Fitting a nanobody to a charged and greasy patch on a phage integrase domain

Some binding sites ask for one kind of chemistry. This one asks for two at once. Acidic side chains line a helix, with lysines scattered among them, and close by lie oily side chains and a loop with exposed backbone. A binder has to answer the charge without giving up the contact area that oily surfaces reward, and an unpaired charge in the wrong place can be costly.

The target is the N-terminal SAM-like domain of a phage integrase from Bacillota. Phage integrases are enzymes that splice viral DNA into a host's chromosome. The binder is a nanobody, which reaches its target mainly through three loops, CDR1, CDR2 and CDR3. Every structure and every effect described here is computed, not measured: each verdict rests on how a structure prediction model scores the interface. Whether any of these designs binds in reality is unknown.

Residues are numbered sequentially along each chain, not by an antibody scheme.

Target sequence: MAIEILKDFEEYLIKEGKMQKTIISYTGDVKMFLDYLKDKGIAFNGNLNRFYITSYKDHLLKENYTISTINKKINSLNAFNQFLILNGLCHERVLAPNKDKIKIAK

Starting nanobody: EVQLVESGGGLVQAGGSLRLSCAASGSTSGIRDTGWYRQAPGKQRVVVASIRGYGSTEYSNSVKGRFTISRDNAKNTVYLQMNSLKPEDTAVYYCWLRRYSGPDYWGQGTQVTVSS

A model of the two together, with the target as the first chain:
């Protein structure tokens, strides 16, 4: 399931007219996120949840990714969330880039 | 579970137009592909047109430029606009739906008859 969803996300980005470098970047970021969920024992079915996002951000911080890199991955996940909504796999906007990007101490 | 209800078939003269509709109800999350097949008398069921959840469309060569598939996500409905109809388009038209998980679904079919 996750592999087929990721392939369809790539095709969606192509149809949206994204540049090849952007497509590679977005699909790579989403693949890393899906691999993270798989390693946590989560069978991804197309639905997103806030806990997945917050857990993944904490994981990236522990892996010493820069804030800039983490925020870029948040943009990729936001595009993925929109795709999932368009395909009816997810009914809610789970990511809010203005809230989810790391730029202020909380 | 998904239920598909087709409508819009009928008898039309060559050169005429028909618009088929397929309303999906039930558990309609996770639609990957939806579209139309047709089966002429004594022939195998063949693809006519398909549309992905994000709107990408594909057509068989025999209908390109004459048929247009579209969908209304709010109504869970897919449409087939059939223009410049030919007697060769006479068939039972089946709506179908594929999800990322679970079985494929088929409508009961609607007859389209194009007289010369």
């Amino acid at each position: 399931m996750a592999i087929e969803i990721l392939k369809d996300f790539e095709e969606y980005l192509i149809k949206e007219g994204k540049m090849q470098k952007t497509i590679i970047s977005y699909t790579g970021d989403v693949k890393m996120f899906l691999d993270y969920l798989k390693d946590k024992g989560i069978a991804f079915n197309g639905n997103l949840n806030r806990f997945y996002i917050t857990s993944y951000k904490d994981h990236l911080l522990k892996e010493n990714y820069t804030i800039s890199t983490i925020n870029k991955k948040i943009n990729s996940l936001n595009a993925f969330n929109q795709f999932l909504i368009l395909n009816g796999l997810c009914h809610e906007r789970v990511l809010a880039p203005n809230k989810d990007k790391i730029k202020i101490a909380k | 579970e998904v239920q598909l209800v087709e409508s819009g078939g009928g008898l039309v003269q060559a050169g005429g137009s028909l618009r088929l509709s397929c309303a999906a109800s039930g558990s309609t999350s996770g639609i990957r592909d939806t579209g139309w097949y047709r089966q002429a008398p004594g022939k195998q069921r063949v693809v006519v047109a398909s549309i992905r959840g994000y709107g990408s469309t594909e057509y068989s060569n025999s209908v390109k430029g004459r048929f247009t598939i579209s969908r209304d996500n709010a109504k869970n409905t897919v449409y087939l606009q059939m223009n410049s109809l030919k007697p060769e388009d006479t068939a039972v038209y089946y709506c179908w739906l594929r999800r990322y998980s679970g079985p494929d679904y088929w409508g009961q079919g609607t007859q389209v008859t194009v007289s010369s």

This starting nanobody is the first template. The model does not settle on a reliable placement for it, so its contacts cannot be read. Each variant is compared with the template of the moment, which changes only when a variant outranks it.

Q: What happens when Gly30→Ser/Tyr100→Arg puts a small polar side chain in CDR1 and a positive charge in place of an aromatic ring in CDR3?

A: The variant comes out behind in the prediction, and the template stays. Neither version has a placement firm enough to trust, so the contacts cannot say why, or which replacement matters more.

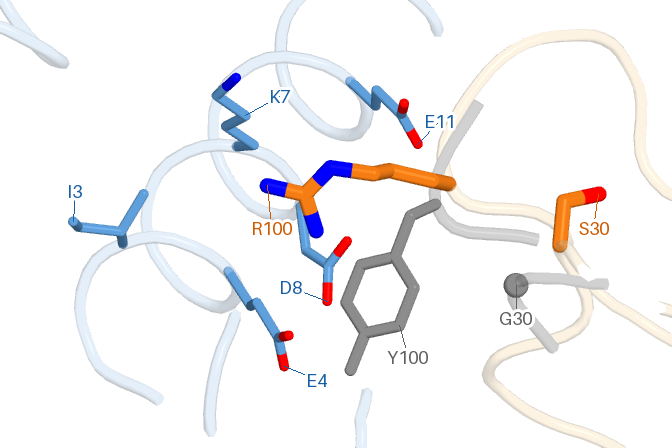
Close-up of Tyr100→Arg and Gly30→Ser near target residues Ile3, Glu4, Lys7, Asp8 and Glu11, with the old side chains gray, the new ones orange and the target's residues blue. Only one of the repeated predictions is pictured each time, with dashes for its possible hydrogen bonds; only those that persist from model to model count as bonds in the text.

Q: How does the template respond to Tyr54→Trp/Tyr100→Leu, which enlarges an aromatic ring in CDR2 and removes one from CDR3?

A: The pair is disfavored by the calculation, so both tyrosines remain. Leu100 is oily but has neither a ring nor a hydroxyl. With no dependable placement before or after, blaming that loss would be a guess.

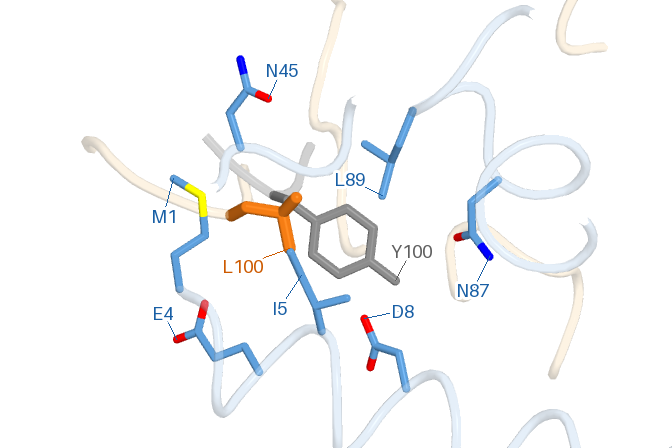
Close-up of Tyr100→Leu near target residues Met1, Glu4, Ile5, Asp8, Asn45, Asn87 and Leu89.

Q: And Ile31→His/Tyr54→Thr, which makes CDR1 more polar and takes the ring out of CDR2?

A: This variant is expected to be a weaker binder than the template, which is kept. Again the model commits to no clear arrangement on either side of the comparison, and the result has no structural explanation.

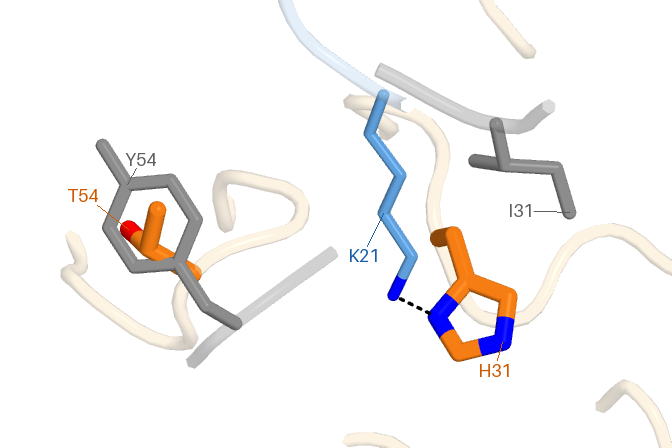
Close-up of Tyr54→Thr and Ile31→His, with target residue Lys21 drawn.

Q: What does Asp33→Val/Arg52→Lys do, removing a negative charge from CDR1 and exchanging one positive side chain for another in CDR2?

A: The modelled interface improves, and both replacements carry forward into a new template. The contacts can now be read. Lys52 forms salt bridges with the target's Asp8 and Glu11, while Val33 has no steady contact with the target. Losing an acid from a binder that faces acids may help too, but the two replacements were made together and the gain cannot be divided between them.

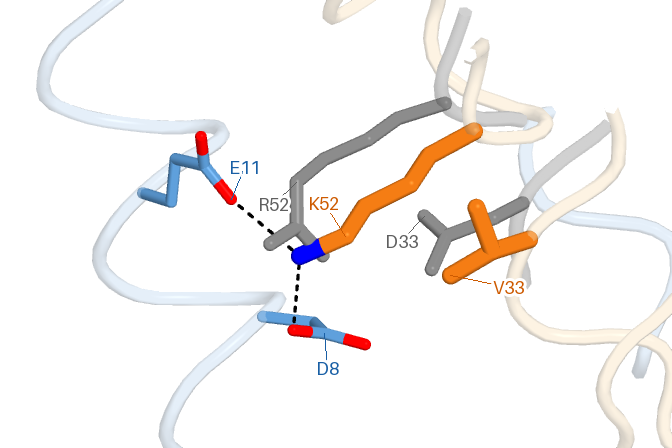
Close-up of Arg52→Lys and Asp33→Val near target residues Asp8 and Glu11.

Q: In this new template, what follows from Ile31→Phe/Gly53→Ser/Tyr100→Leu, one replacement in each CDR?

A: The modelled interface deteriorates badly, and the template is unchanged. There, Tyr100 lies against the target's Met1, Glu4, Ile5, Asp8 and Leu89 and hydrogen-bonds to Asp8 and Asn87. Gly53 offers a backbone hydrogen bond to Asn87, and Ile31 only grazes that residue. None of this survives in a reliable form. Leucine cannot hydrogen-bond through its side chain, which probably contributes, though three changes are mixed here.

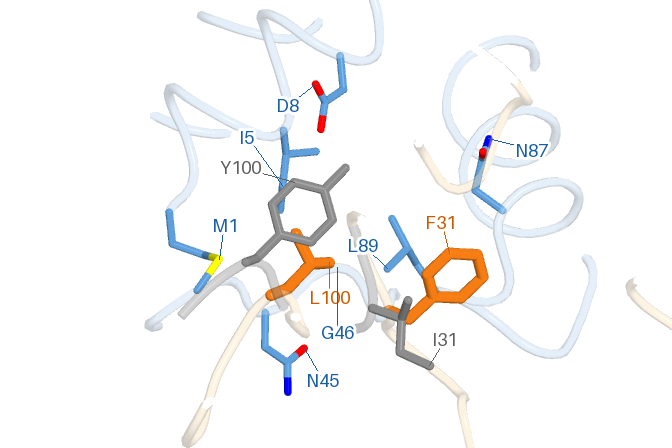
Close-up of Tyr100→Leu and Ile31→Phe near target residues Met1, Ile5, Asp8, Asn45, Gly46, Asn87 and Leu89.

Q: Does Gly53→Glu/Tyr100→His fare differently, with an acid in CDR2 and a smaller, more polar ring in CDR3?

A: It is computed to be far less favorable than the template, which stays. The backbone hydrogen bond from residue 53 to Asn87 and the broad Tyr100 contact both lose their definition. A new negative charge near the target's Asp8 and Glu11 would plausibly be repelled, but the histidine could be equally to blame.

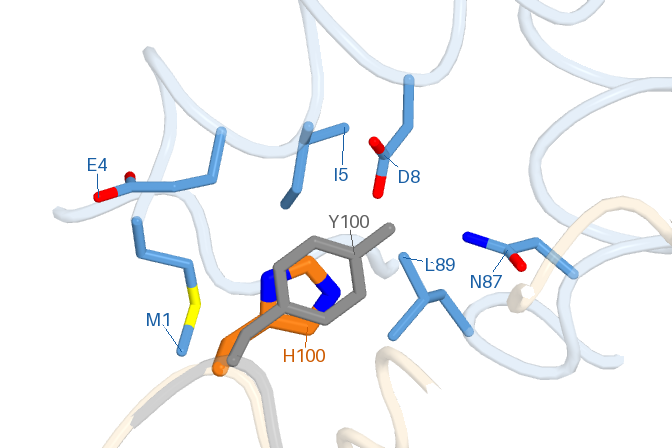
Close-up of Tyr100→His, laid onto the earlier design's pose, near target residues Met1, Glu4, Ile5, Asp8, Asn87 and Leu89.

Q: What if CDR2 alone is altered, with Gly53→Ser/Tyr54→Thr?

A: The variant falls far behind in the prediction, and neither replacement is kept. In the template, Tyr54 covers the target's Asp8, Glu11, Tyr12, Phe83 and Asn87 and hydrogen-bonds to Glu11. Threonine keeps a hydroxyl but has no ring to spread over that surface, a likely part of the loss. Ser53 may add to it.

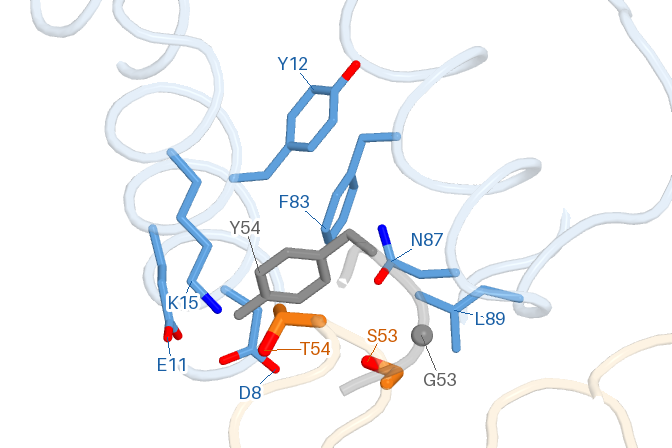
Close-up of Tyr54→Thr and Gly53→Ser near target residues Asp8, Glu11, Tyr12, Lys15, Phe83, Asn87 and Leu89.

Q: How does Lys52→Gly/Ser56→Thr/Tyr100→Phe turn out, removing a charge and a hydroxyl and adding a methyl group?

A: It is strongly disfavored by the calculation, and the template holds. Three sets of contacts become unreadable: the Lys52 salt bridges to Asp8 and Glu11, the Ser56 hydrogen bond to Glu11, and the Tyr100 contacts. Glycine has no charge to offer the two acids, which probably hurts. The shares of Thr56 and Phe100 stay unknown.

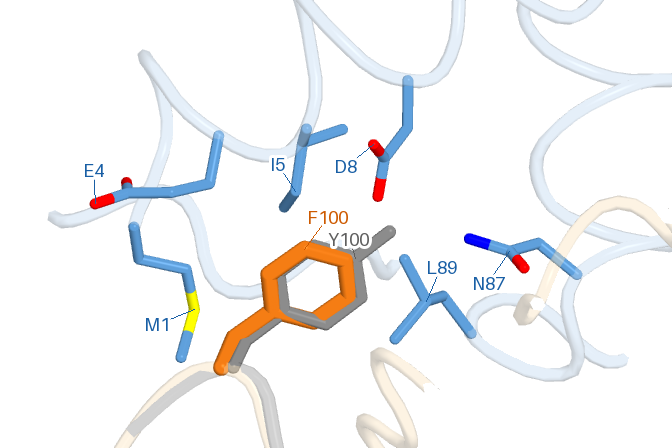
Close-up of Tyr100→Phe, laid onto the earlier design's pose, near target residues Met1, Glu4, Ile5, Asp8, Asn87 and Leu89.

Q: Can polar and oily side chains without charge or ring serve in CDR2, as in Lys52→Asn/Tyr54→Val?

A: The variant is expected to be a weaker binder, and Lys52 and Tyr54 remain. Asparagine is neutral, so it cannot form salt bridges with Asp8 and Glu11, and valine covers much less surface than tyrosine. Either loss could account for the result, and the model no longer finds a firm placement.

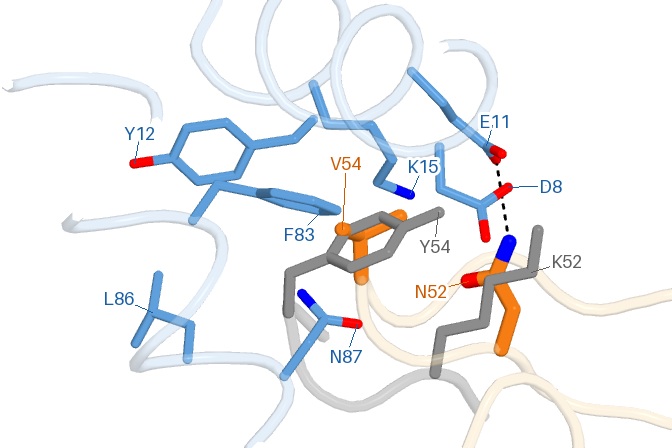
Close-up of Tyr54→Val and Lys52→Asn near target residues Asp8, Glu11, Tyr12, Lys15, Phe83, Leu86 and Asn87.

Q: What does a single replacement at the far side of CDR2, Ser56→Phe, do?

A: The prediction hardly moves, and the template is retained. Ser56 hydrogen-bonds to the target's Glu11; Phe56 gives that up and rests against Glu11 and Lys15 instead. The simplest reading is an even trade of polar contact for surface contact.

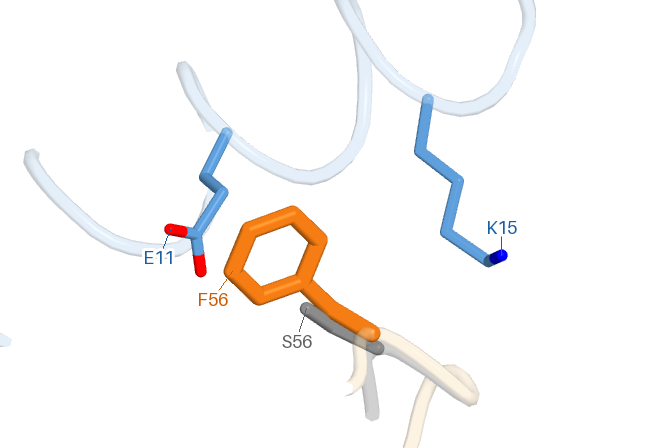
Close-up of Ser56→Phe near target residues Glu11 and Lys15.

Q: In CDR1, what is the effect of Arg32→Ser, a long positive side chain cut down to a short neutral one?

A: The modelled interface deteriorates, so Arg32 stays. The arginine lies against the target's Glu4 and forms a salt bridge with Asp8, while the serine only brushes Asp8. Nearby, Tyr54 swaps its packing on Asn87 for a backbone hydrogen bond to it. As this is a single replacement, the loss belongs to position 32, and the missing charge is the likely reason.

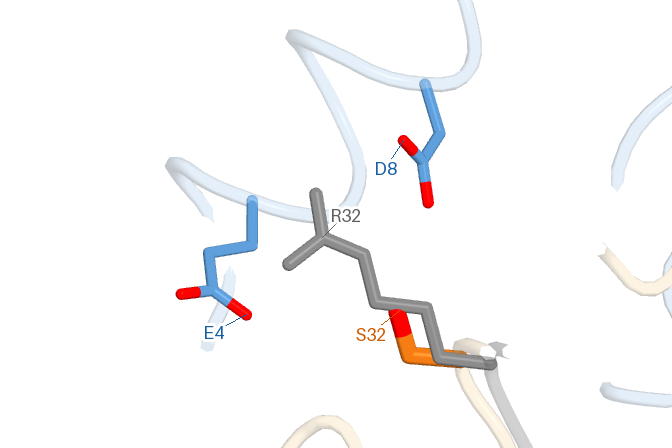
Close-up of Arg32→Ser near target residues Glu4 and Asp8.

Q: What about Arg32→Thr/Ser56→Thr, two threonines in two loops?

A: This comes out far behind in the prediction, and the template does not change. The Arg32 salt bridge to Asp8 and the Ser56 hydrogen bond to Glu11 can no longer be made out. Threonine, like serine, carries no charge to pair with Asp8, which fits a loss at position 32. How much Thr56 adds is unclear.

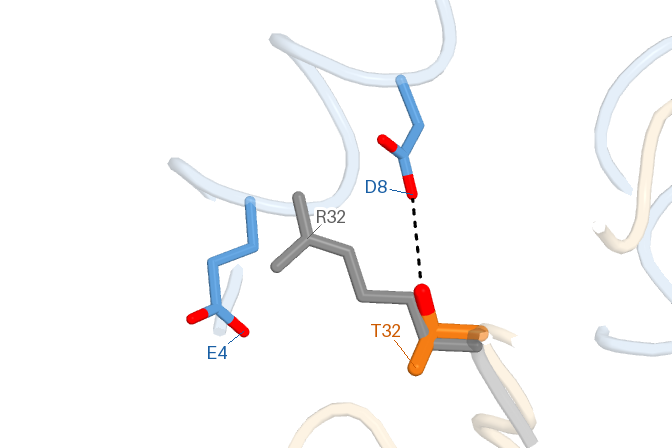
Close-up of Arg32→Thr near target residues Glu4 and Asp8.

Q: What does Tyr54→Phe do, keeping the CDR2 ring but dropping its hydroxyl?

A: The variant is favored by the calculation and becomes the new template, with Phe54 carried forward. The hydrogen bond to Glu11 is gone, yet the ring still covers Asp8, Glu11, Tyr12, Phe83 and Asn87, and Lys52 now also lies against Asp8. It seems that the ring's contact area matters more here than the hydroxyl.

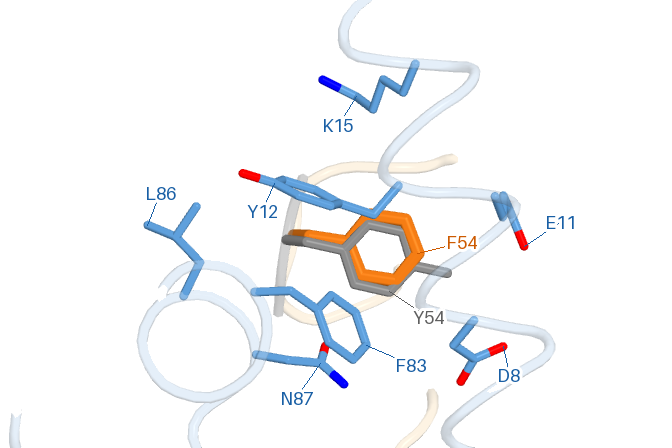
Close-up of Tyr54→Phe near target residues Asp8, Glu11, Tyr12, Lys15, Phe83, Leu86 and Asn87.

Q: How does the Phe54 template take Phe54→Gly/Tyr100→Lys/Ser101→Asp, with two rings removed and two charges added?

A: It is computed to be much less favorable, and all three original residues are kept. Phe54 and Tyr100 hold broad contacts in the template, whereas Ser101 just reaches Met1. Losing both aromatic surfaces at once is a probable cause, though the added charges cannot be excluded.

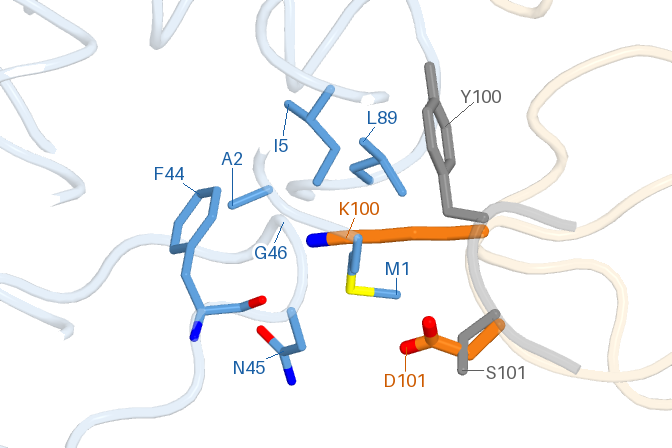
Close-up of Tyr100→Lys and Ser101→Asp, laid onto the earlier design's pose, near target residues Met1, Ala2, Ile5, Phe44, Asn45, Gly46 and Leu89.

Q: Could rings stand in for positive charges, as in Arg32→Tyr/Lys52→Tyr?

A: The modelled interface is far worse, and the template keeps Arg32 and Lys52. Arg32 pairs with Asp8, and Lys52 with Asp8 and Glu11; no dependable contact replaces them. Tyrosine is neutral, so the target's acids probably lose their partners. The pair does not show which position costs more.

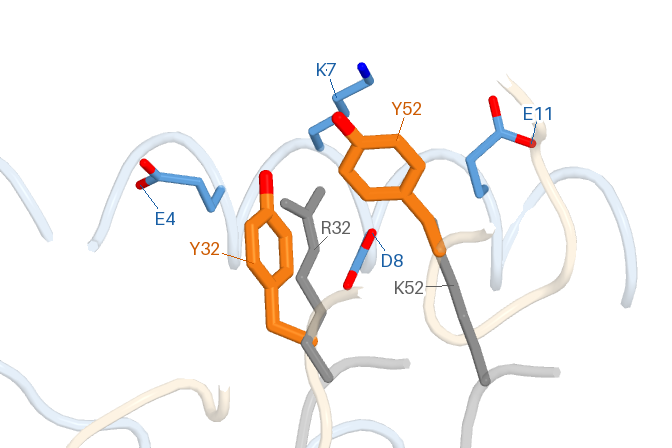
Close-up of Arg32→Tyr and Lys52→Tyr near target residues Glu4, Lys7, Asp8 and Glu11.

Q: What does one extra methyl group bring in CDR3, with Ser101→Thr?

A: Practically nothing, according to the calculation, and Ser101 stays in the template. The serine makes only marginal contact with the target's Met1, and the slightly larger threonine rests against it more fully. That small gain in contact does not register in the prediction.

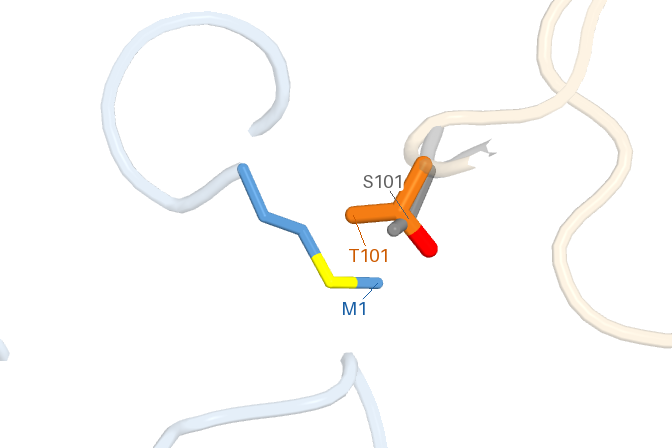
Close-up of Ser101→Thr near target residue Met1.

Q: Returning to CDR2, how does the oily Ser56→Leu compare?

A: The variant ranks level with the template, which is kept. Leu56 packs against Glu11 in place of the serine's hydrogen bond to it. Around it, Phe54 gains contact with Lys15 but loses Asn87, and Lys52 no longer packs on Asp8. These gains and losses appear to cancel.

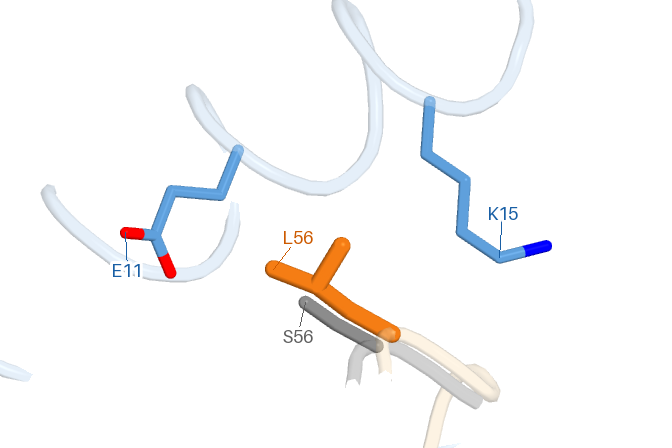
Close-up of Ser56→Leu near target residues Glu11 and Lys15.

Q: If a ring sits at position 54, is a bigger one any different, as in Phe54→Trp?

A: The modelled interface deteriorates, and Phe54 remains. Trp54 touches the same five residues: Asp8, Glu11, Tyr12, Phe83 and Asn87. The differences lie next door, where Lys52 loses its packing on Asp8 and Ser56 its hydrogen bond to Glu11. The larger side chain may disturb its neighbours.

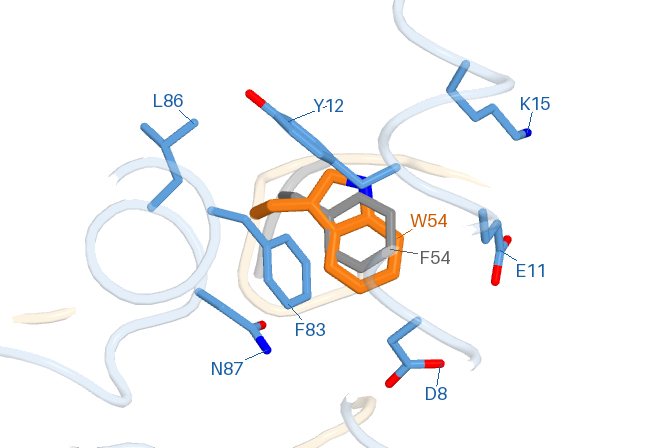
Close-up of Phe54→Trp near target residues Asp8, Glu11, Tyr12, Lys15, Phe83, Leu86 and Asn87.

Q: What comes of Ser29→Tyr/Thr34→Met/Pro103→Gly, with two replacements in CDR1 and one in CDR3?

A: The variant comes out ahead in the prediction, and all three replacements are carried forward. Tyr29 packs on the target's Leu89, and its side chain hydrogen-bonds to the backbone of Asn45 and Leu89, where Ser29 had no steady contact. Met34 and Gly103 touch nothing consistently, as was true of the residues they replace. Elsewhere, Ser56 now packs on Glu11, and the framework residue Asn73 hydrogen-bonds to the backbone of Leu86. Tyr29's new contacts are a plausible source of the gain, but no variant separates it from the other two.

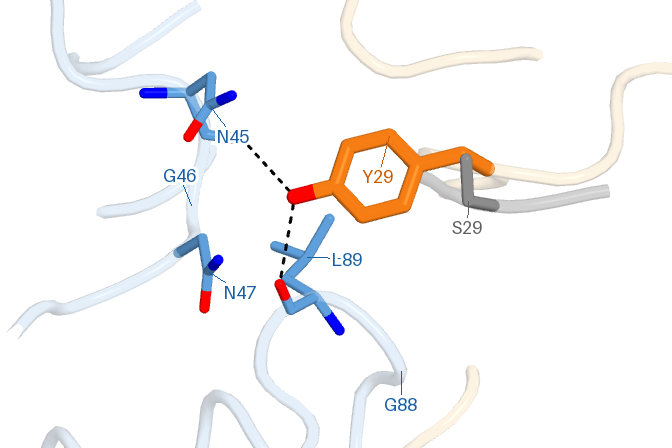
Close-up of Ser29→Tyr near target residues Asn45, Gly46, Asn47, Gly88 and Leu89.

That variant is the overall best. It differs from the starting nanobody by Ser29→Tyr, Asp33→Val, Thr34→Met, Arg52→Lys, Tyr54→Phe and Pro103→Gly. It ranks far ahead of the start, though the model is only moderately confident in its interface.

Best design: EVQLVESGGGLVQAGGSLRLSCAASGSTYGIRVMGWYRQAPGKQRVVVASIKGFGSTEYSNSVKGRFTISRDNAKNTVYLQMNSLKPEDTAVYYCWLRRYSGGDYWGQGTQVTVSS

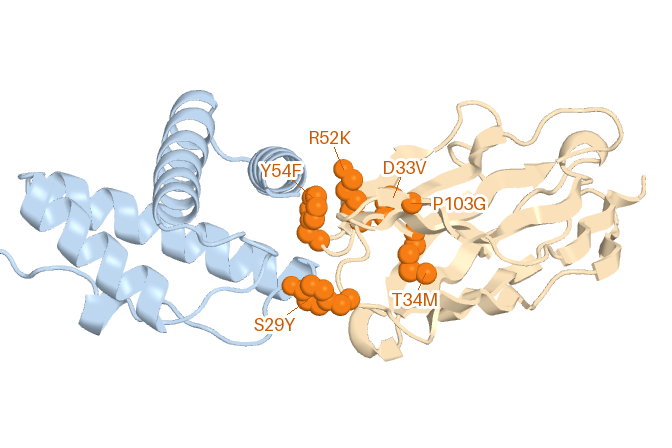
The whole final complex, with the target pale blue, the binder pale orange and the side chains that differ from the start shown as orange spheres.

What does this target want from a binder? The predictions favor positive charge facing the acids Glu4, Asp8 and Glu11. At position 32 arginine is the best side chain tried, and replacing it with serine alone is enough to weaken the modelled interface. Lysine suits position 52; glycine, asparagine and tyrosine there all belong to losing variants, though always alongside other changes.

Position 54 wants a flat aromatic ring of the right size. Phenylalanine is predicted to beat both tyrosine and tryptophan in single replacements, and the variants with small side chains there all lose. At position 100, tyrosine combines broad contact with hydrogen bonds to Asp8 and Asn87. Arginine, leucine, histidine, phenylalanine and lysine all appear there in losing variants, but never alone, so the case for tyrosine is strong without being proven.

Tyrosine at position 29 looks useful for reaching the loop backbone around Asn45 and Leu89, with the same caution about companion changes. Glycine at 53 is best left alone, since its backbone bonds to Asn87 and both variants that replace it fall far behind. Positions 56 and 101 are more forgiving: phenylalanine or leucine at 56, and threonine at 101, change almost nothing.

What to avoid is losing the positive charges at 32 and 52 or the rings at 54 and 100. Adding acids near the target's own is also a poor bet on general grounds. The best design still has one such spot, Glu58, whose negative charge sits close to Glu11. No variant changes it, so whether a neutral or positive residue would do better there remains an open question.